A surface that mixes carboxylates with exposed methionines poses a double problem: a binder must compensate charged groups for the water they lose while also fitting against flexible, nonpolar side chains. Here that surface belonged to a bacterial glutaredoxin, and the binder was an antibody Fv. All structures and binding effects described here were computed, and none was measured at the bench.

Target: MIEIKVLGTGCTKCIKTVEKISKIAKELNINVQVIKETDPEVIMEYGVMTTPAVLINDVNVHSGSIPDRDTIQSWLIN

Starting design: VH: QVQLVQSGAEVKKPGSSVKVSCKASGGTSNNYLLSWVRQAPGQGLEYLGEVVPIIDKENYNKKFKGRVTITADKSTSTAYMELSSLRSEDTAVYYCARLVKGEERGSPAMDYWGQGTMVTVSS VL: DVVMTQSPLSLPVTLGQPASISCRSSQSLVYSPGVNLLNWFQQRPGQSPRRLIYKASNRDSGVPDRFSGSGSGTDFTLKISRVEAEDVGVYYCMQSIERPKTFGQGTKLEIK

Modelled complex:
Amino acid sequence: MIEIKVLGTGCTKCIKTVEKISKIAKELNINVQVIKETDPEVIMEYGVMTTPAVLINDVNVHSGSIPDRDTIQSWLIN
Amino acid sequence: QVQLVQSGAEVKKPGSSVKVSCKASGGTSNNYLLSWVRQAPGQGLEYLGEVVPIIDKENYNKKFKGRVTITADKSTSTAYMELSSLRSEDTAVYYCARLVKGEERGSPAMDYWGQGTMVTVSS
Amino acid sequence: DVVMTQSPLSLPVTLGQPASISCRSSQSLVYSPGVNLLNWFQQRPGQSPRRLIYKASNRDSGVPDRFSGSGSGTDFTLKISRVEAEDVGVYYCMQSIERPKTFGQGTKLEIK
């Protein structure tokens, strides 16, 4: 099961990012656990410069926008 | 090492506003959480609000019903807290505090406090 | 708002003896498994507050190892293994699980 962290303080883009990742994973029949990191102090400890930020295995793979479908698929299939 | 230096004490009349400054020196990071906390004479600590400038996030304590505004000027490394419609119960020492991201990913943020600014509201 | 309740509010202690301060929250402070967003602050007389403990049990840099934090969920404890004269002051717990952040009432530690 893939563990994906979405870092964001509850902004609209952050919420949509979580929803989009979850939706695409369901469409692909891939088990994911999407973890929301919403506390500003916790987010700051990861050192991201923009939100939403997406981390897989604690590696920042995307930040600053809602990821597109192709990008999300690349995380889930590979 | 970060130092936070606040503006000097103020005496204000009820109904007016006060703007307290907090200047950071010795720091290099734009990645910090700035908060304002007050302490009435002989009493405990009370959170007013916070900002995270790099992601434009603000939180205010609803107790103050919009009377608190926190701003940051990145060019001068100075933050401000403005409290409007002052009342005698607003008499307190006002502290700025920063949580500053450490150099390593995942390391704990470092805690820094200003010296406090006494604001006295008297008629 | 999350209510933070400290006990005792006044804590006279003999030099060299242990001290223990309790903090209870009106709701869970668990952010994620094993992570509780509970902080302890020390305010020495005439000084600004200083964070001692973050995430319930982690000492900040420069904080002596005689200070320790423990607990989870809604019940937390700050312990000082051997009180020194410099430990005089008021101790506050603070939750950061929700906004507004809220402090306990404070515990005034004094030397008998």

H: and L: mark the binder's heavy and light chains, each numbered sequentially, and target residues have no prefix.

## Variant 1

The swaps were L:Y31->V and L:S96->N. The tyrosine had hydrogen-bonded to E37 and the T38 backbone and lain against D39 and V42, while the serine grazed D39 and E41. The variant was predicted to bind worse than the start. It could not be placed reliably, perhaps because valine lacked the tyrosine's reach and hydroxyl.

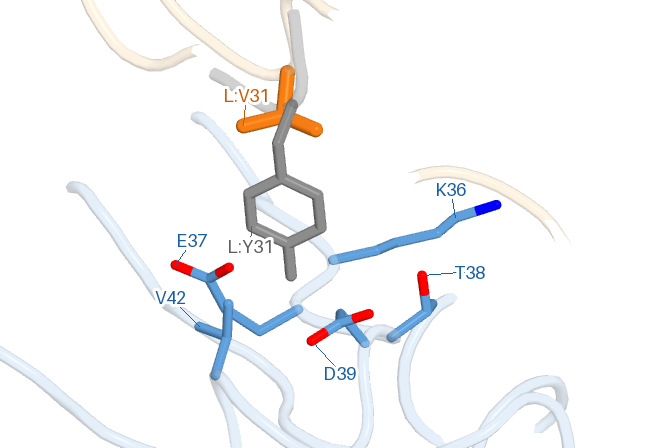
L:Y31->V is overlaid on the earlier pose near E37, D39 and V42, with the old side chain gray, the new one orange and target residues blue. Throughout, dashed lines are the polar contacts of just the one model drawn; the description keeps to bonds found in a majority of the models.

## Variant 2

H:R105->S, H:S107->N and L:R99->N replaced, respectively, a hydrogen-bond partner of the Y46 backbone, a marginal neighbor of E45 and a salt-bridge partner of D39. The calculation disfavored the set and gave no dependable complex. Losing the charge beside D39 was a plausible cause.

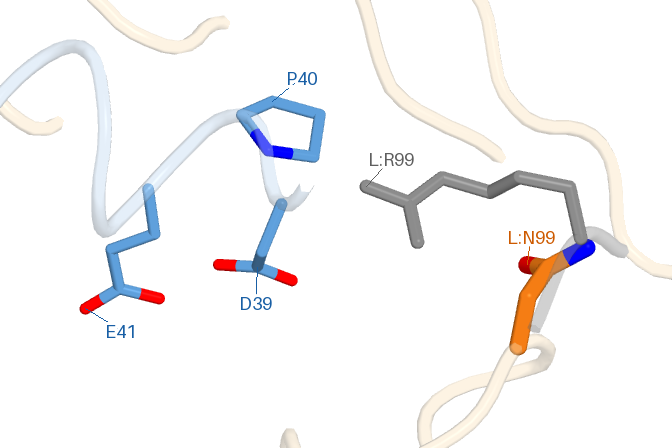
L:R99->N is shown with D39, P40 and E41.

## Variant 3

H:K101->N and H:R105->S changed a lysine resting on M44 and G47 and the arginine bonded to the Y46 backbone. Predicted binding was essentially unchanged, so the start was retained. Asparagine touched M44 and hydrogen-bonded to its backbone, and serine kept the Y46 bond, suggesting that neither charge was essential here.

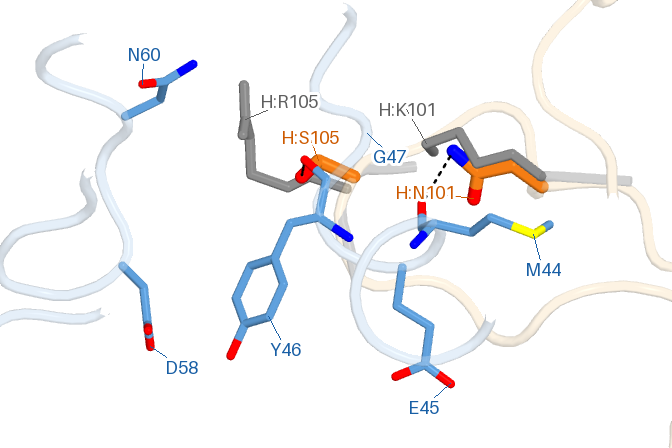
H:K101->N and H:R105->S appear beside M44, Y46 and G47.

## Variant 4

This variant combined H:L99->Y, H:R105->M and L:S96->D. The leucine had contacted E41 and M44, the arginine Y46, and the serine, faintly, D39 and E41. It came out behind the start in the prediction, with its placement uncertain. Tyrosine may have been too bulky, or aspartate repelled by the nearby acids.

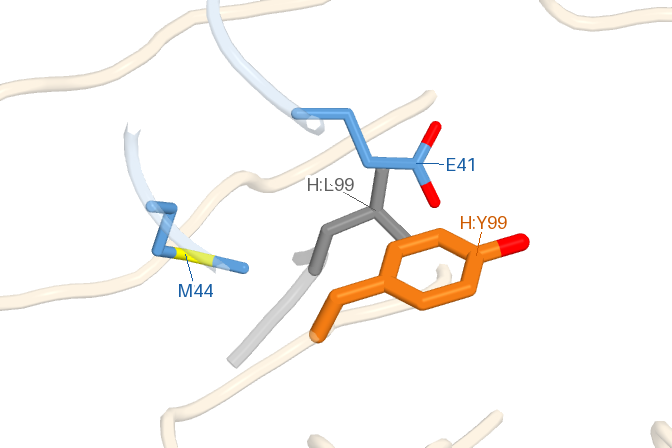
H:L99->Y is shown with E41 and M44.

## Variant 5

H:K101->F replaced the lysine against M44 and G47, and L:Y31->K the tyrosine contacting E37, T38, D39 and V42. The pair was predicted to boost binding and became the best design so far. Phenylalanine lay across E41, M44 and E45, the new lysine formed a salt bridge with E37, and H:N31, H:V52 and H:I54 gained contact with M44. Both methionine burial and charge pairing could have contributed.

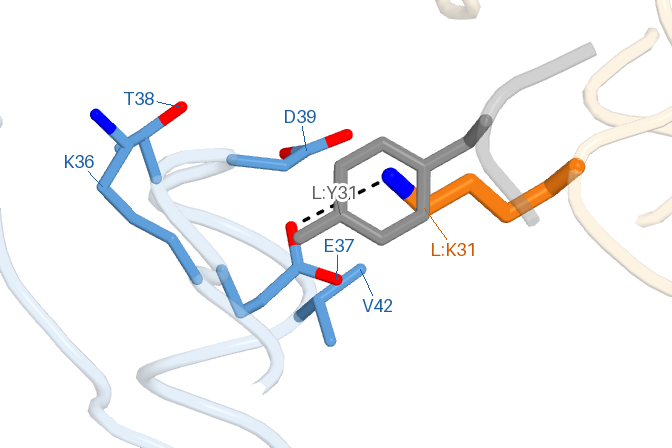
L:Y31->K appears with E37, T38, D39 and V42.

## Variant 6

H:L99->N and L:K55->Y replaced a leucine against E41 and a lysine paired with E45. The predicted effect was strongly negative, and no reliable arrangement emerged. Giving up both nonpolar packing and a salt bridge probably weakened the hold on this helix.

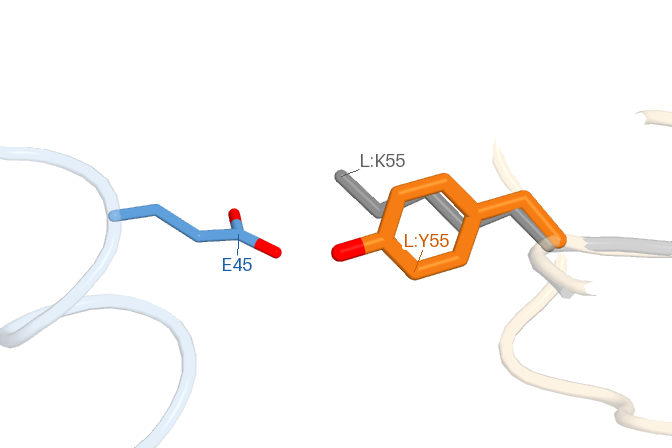
L:K55->Y is superimposed on the earlier pose beside E45.

## Variant 7

H:M110->R altered a residue with no consistent target contact, and L:K31->Y reverted the lysine paired with E37. This was predicted to bind worse than variant 5. Tyrosine hydrogen-bonded to E37 and the T38 and D39 backbones and touched V42, while H:K57 lost contact with P40. Those bonds may not have repaid the salt bridge, though the arginine could also have disturbed its own loop.

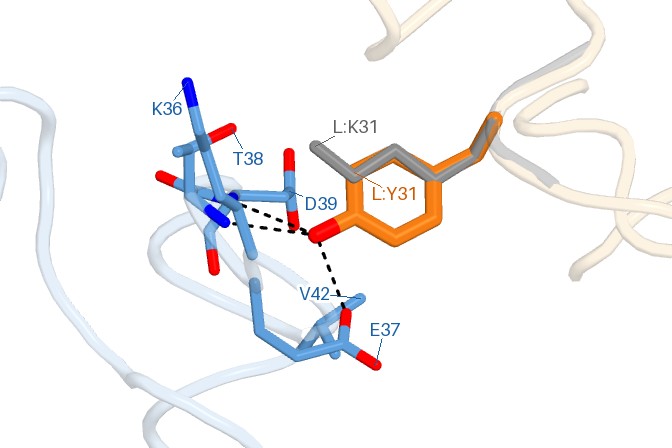
L:K31->Y is shown near E37, T38 and D39, with the old binder overlaid on the new pose.

## Variant 8

L:K31->Y again replaced the partner of E37, now with H:P53->E at a position lacking steady target contact. The calculation heavily disfavored the pair and left the complex unresolved. The steeper fall than in variant 7 hinted that the proline helped shape CDR-H2, or that an acid fitted poorly there.

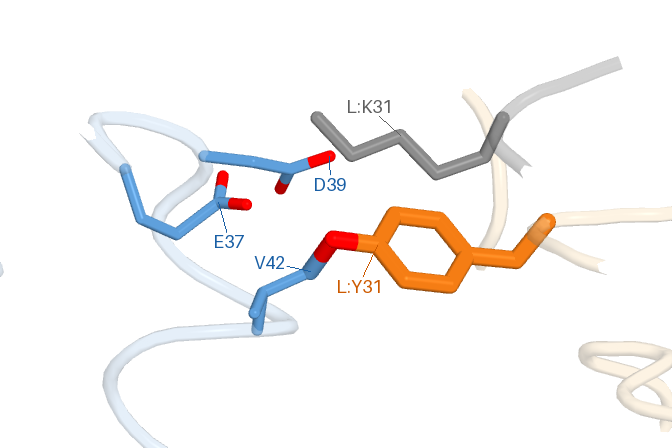
L:K31->Y appears beside E37, D39 and V42.

## Variant 9

The swaps were H:R105->Y and L:R99->S. In variant 5, the first arginine leaned on Y46 and engaged D58 through a salt bridge and a backbone hydrogen bond, while the second bridged D39 and E41. The variant came out far behind in the prediction, without a trustworthy pose. The likely cost was the lost pairing with these acids.

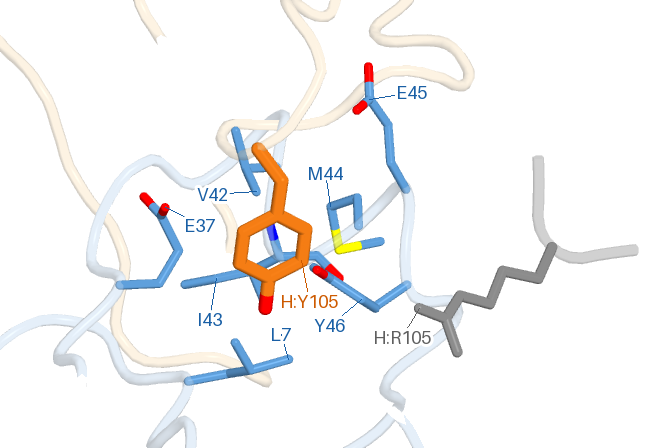
H:R105->Y is overlaid on the earlier pose with M44, E45 and Y46.

## Variant 10

H:I55->E replaced an isoleucine touching T9, I43, M44 and T51, and H:F101->R the ring across E41, M44 and E45. The predicted effect was neutral, and variant 5 stayed. Glutamate hydrogen-bonded to T9 and T51, arginine lay against M44 and G47, and H:N31 bonded to the V48 backbone. These gains, with relief of a like-charge contact between H:E50 and E41, may have offset lost packing, including that of H:V52 on M44.

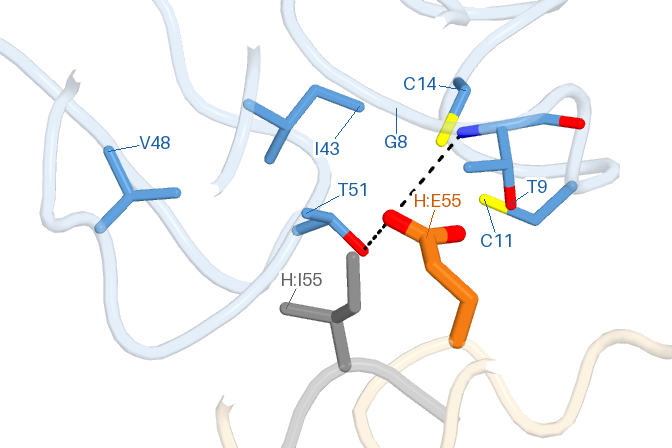
H:I55->E is shown with T9, I43, V48 and T51.

## Variant 11

H:I54->G, H:L99->V and L:K101->D changed an isoleucine covering M44 and M49, a leucine against E41 and a lysine salt-bridged to E41. They were predicted to diminish binding sharply, and the antibody found no convincing position. Shorter side chains presumably surrendered packing, while aspartate would have faced another acid.

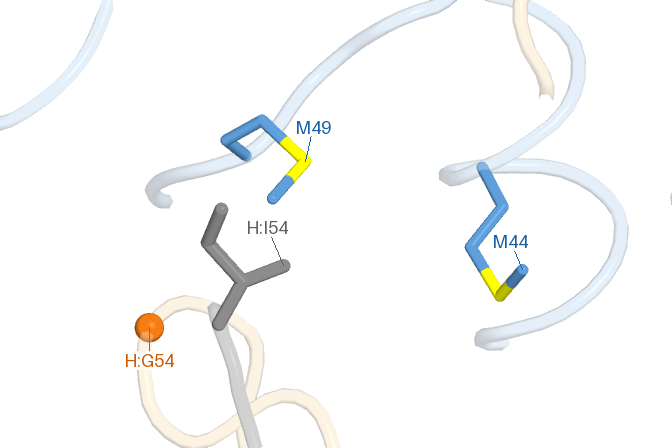
H:I54->G appears with M44 and M49.

## Variant 12

This variant carried H:N31->L, H:L33->R and H:K57->M. The asparagine had touched M44 and M49, the leucine E41, and the lysine T9 and P40. It was predicted to bind far worse than variant 5. No reliable contacts were available to explain why, though crowding by the arginine was one possibility.

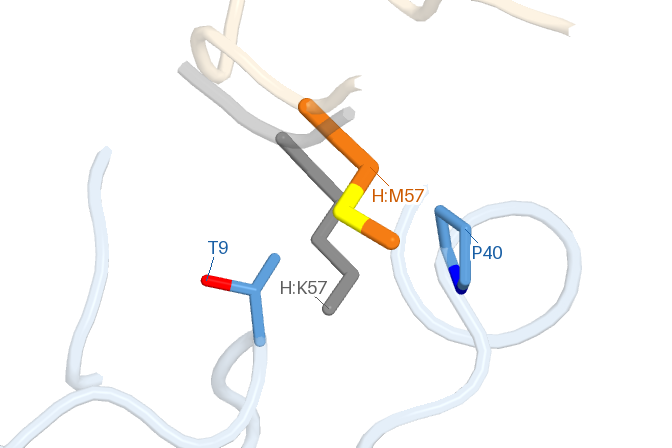
H:K57->M is shown beside T9 and P40.

## Variant 13

H:L33->M, H:L99->R and L:K101->R all changed neighbors of E41, two that packed against it and one that paired with its charge. The variant came out about level in the prediction and was not kept. Methionine preserved the packing, both arginines formed salt bridges with E41, and L:R101 also reached D39. However, L:R99 lost its E41 bridge, so the new pairings may largely have substituted for existing ones.

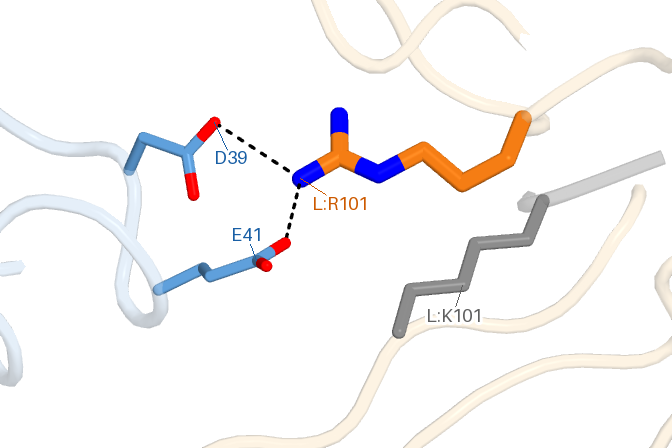
L:K101->R appears with D39 and E41.

## Variant 14

H:N31->R replaced the asparagine against M44 and M49, and H:E103->P a glutamate without lasting target contact. The calculation favored this variant over variant 5, making it the best design so far. Arginine hydrogen-bonded to the M44 and V48 backbones and lay along M44, G47 and M49. Proline only brushed G47, but H:G106 gained a backbone-to-backbone bond with E45. Arginine probably suited exposed carbonyls near the helix end, while proline may have steadied CDR-H3.

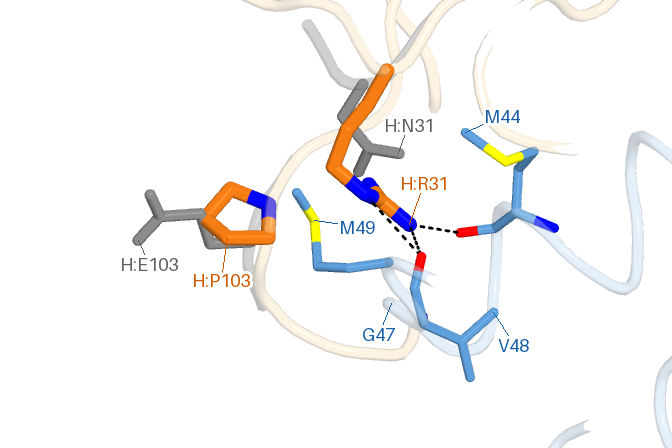
H:N31->R and H:E103->P are shown with M44, G47, V48 and M49.

## Variant 15

The swaps were H:K57->Y, H:E104->T and L:V30->E. The lysine had rested on T9 and P40, the glutamate grazed E45, and the valine had no regular target contact. The set came out ahead of variant 14 in the prediction and was carried forward. Tyrosine kept the same partners and the other two made no steady contact, leaving the cause unclear. A ring may have fitted P40 better, or removing an acid near E45 may have eased repulsion.

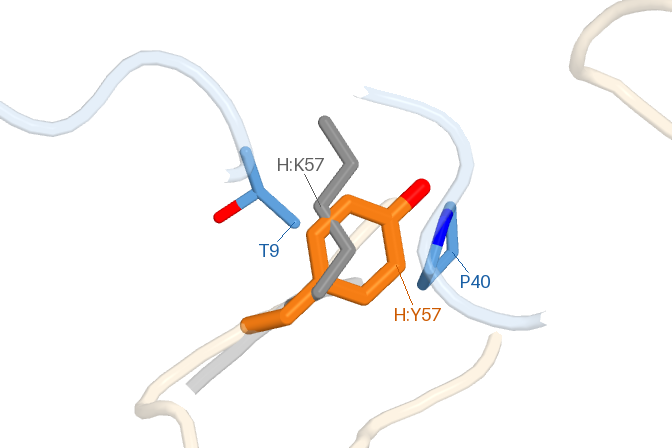
H:K57->Y appears beside T9 and P40.

## Variant 16

H:Y57->W enlarged the ring against T9 and P40, and L:R99->L replaced the arginine bridging D39 and E41. Relative to variant 15, the predicted effect was negative. Tryptophan retained both contacts, but the new leucine did not engage the target, and H:L99 lost touch with E41. The missing salt bridges were the likelier cause.

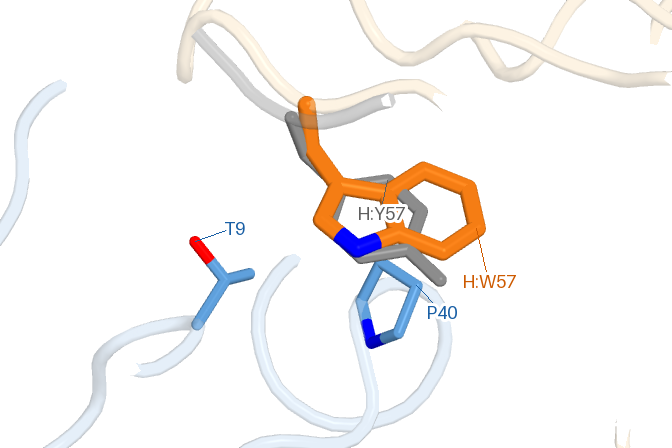
H:Y57->W is shown with T9 and P40.

## The resulting design

Variant 15 was the overall best and was predicted to bind far better than the start, with moderate confidence in its modelled interface. It carried H:N31->R, H:K57->Y, H:K101->F, H:E103->P, H:E104->T, L:V30->E and L:Y31->K. These arrived in groups, so none could be credited alone.

Final design: VH: QVQLVQSGAEVKKPGSSVKVSCKASGGTSNRYLLSWVRQAPGQGLEYLGEVVPIIDYENYNKKFKGRVTITADKSTSTAYMELSSLRSEDTAVYYCARLVFGPTRGSPAMDYWGQGTMVTVSS VL: DVVMTQSPLSLPVTLGQPASISCRSSQSLEKSPGVNLLNWFQQRPGQSPRRLIYKASNRDSGVPDRFSGSGSGTDFTLKISRVEAEDVGVYYCMQSIERPKTFGQGTKLEIK

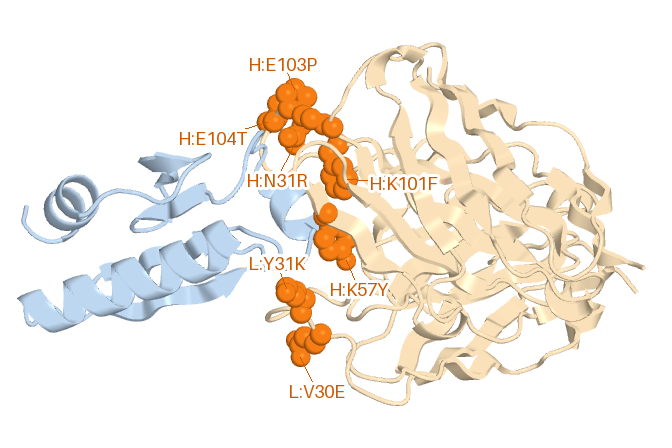
The whole complex shows the target in pale blue, the binder in pale orange and side chains that differ from the start as orange spheres.

The predictions favored positive light-chain residues facing the target's acids: L:K31 at E37, L:K55 at E45, L:R99 at D39 and E41, and L:K101 at E41. On the heavy chain, they favored nonpolar cover for M44 from H:V52, H:I54 and H:F101, a long hydrogen-bond donor at H:R31 for the M44 and V48 backbones, and a design with aromatic H:Y57 against T9 and P40. H:L33 and H:L99 flanked E41, H:R105 paired with D58, and H:G106 held the E45 backbone.

The calculations argued against combinations that removed light-chain salt bridges, especially those of L:R99, put new acids beside D39 and E41, or trimmed the packing around M44 and M49. Extra positive charge around the already paired E41 brought no predicted gain, suggesting that matching each acid with a well-placed partner mattered more than total charge.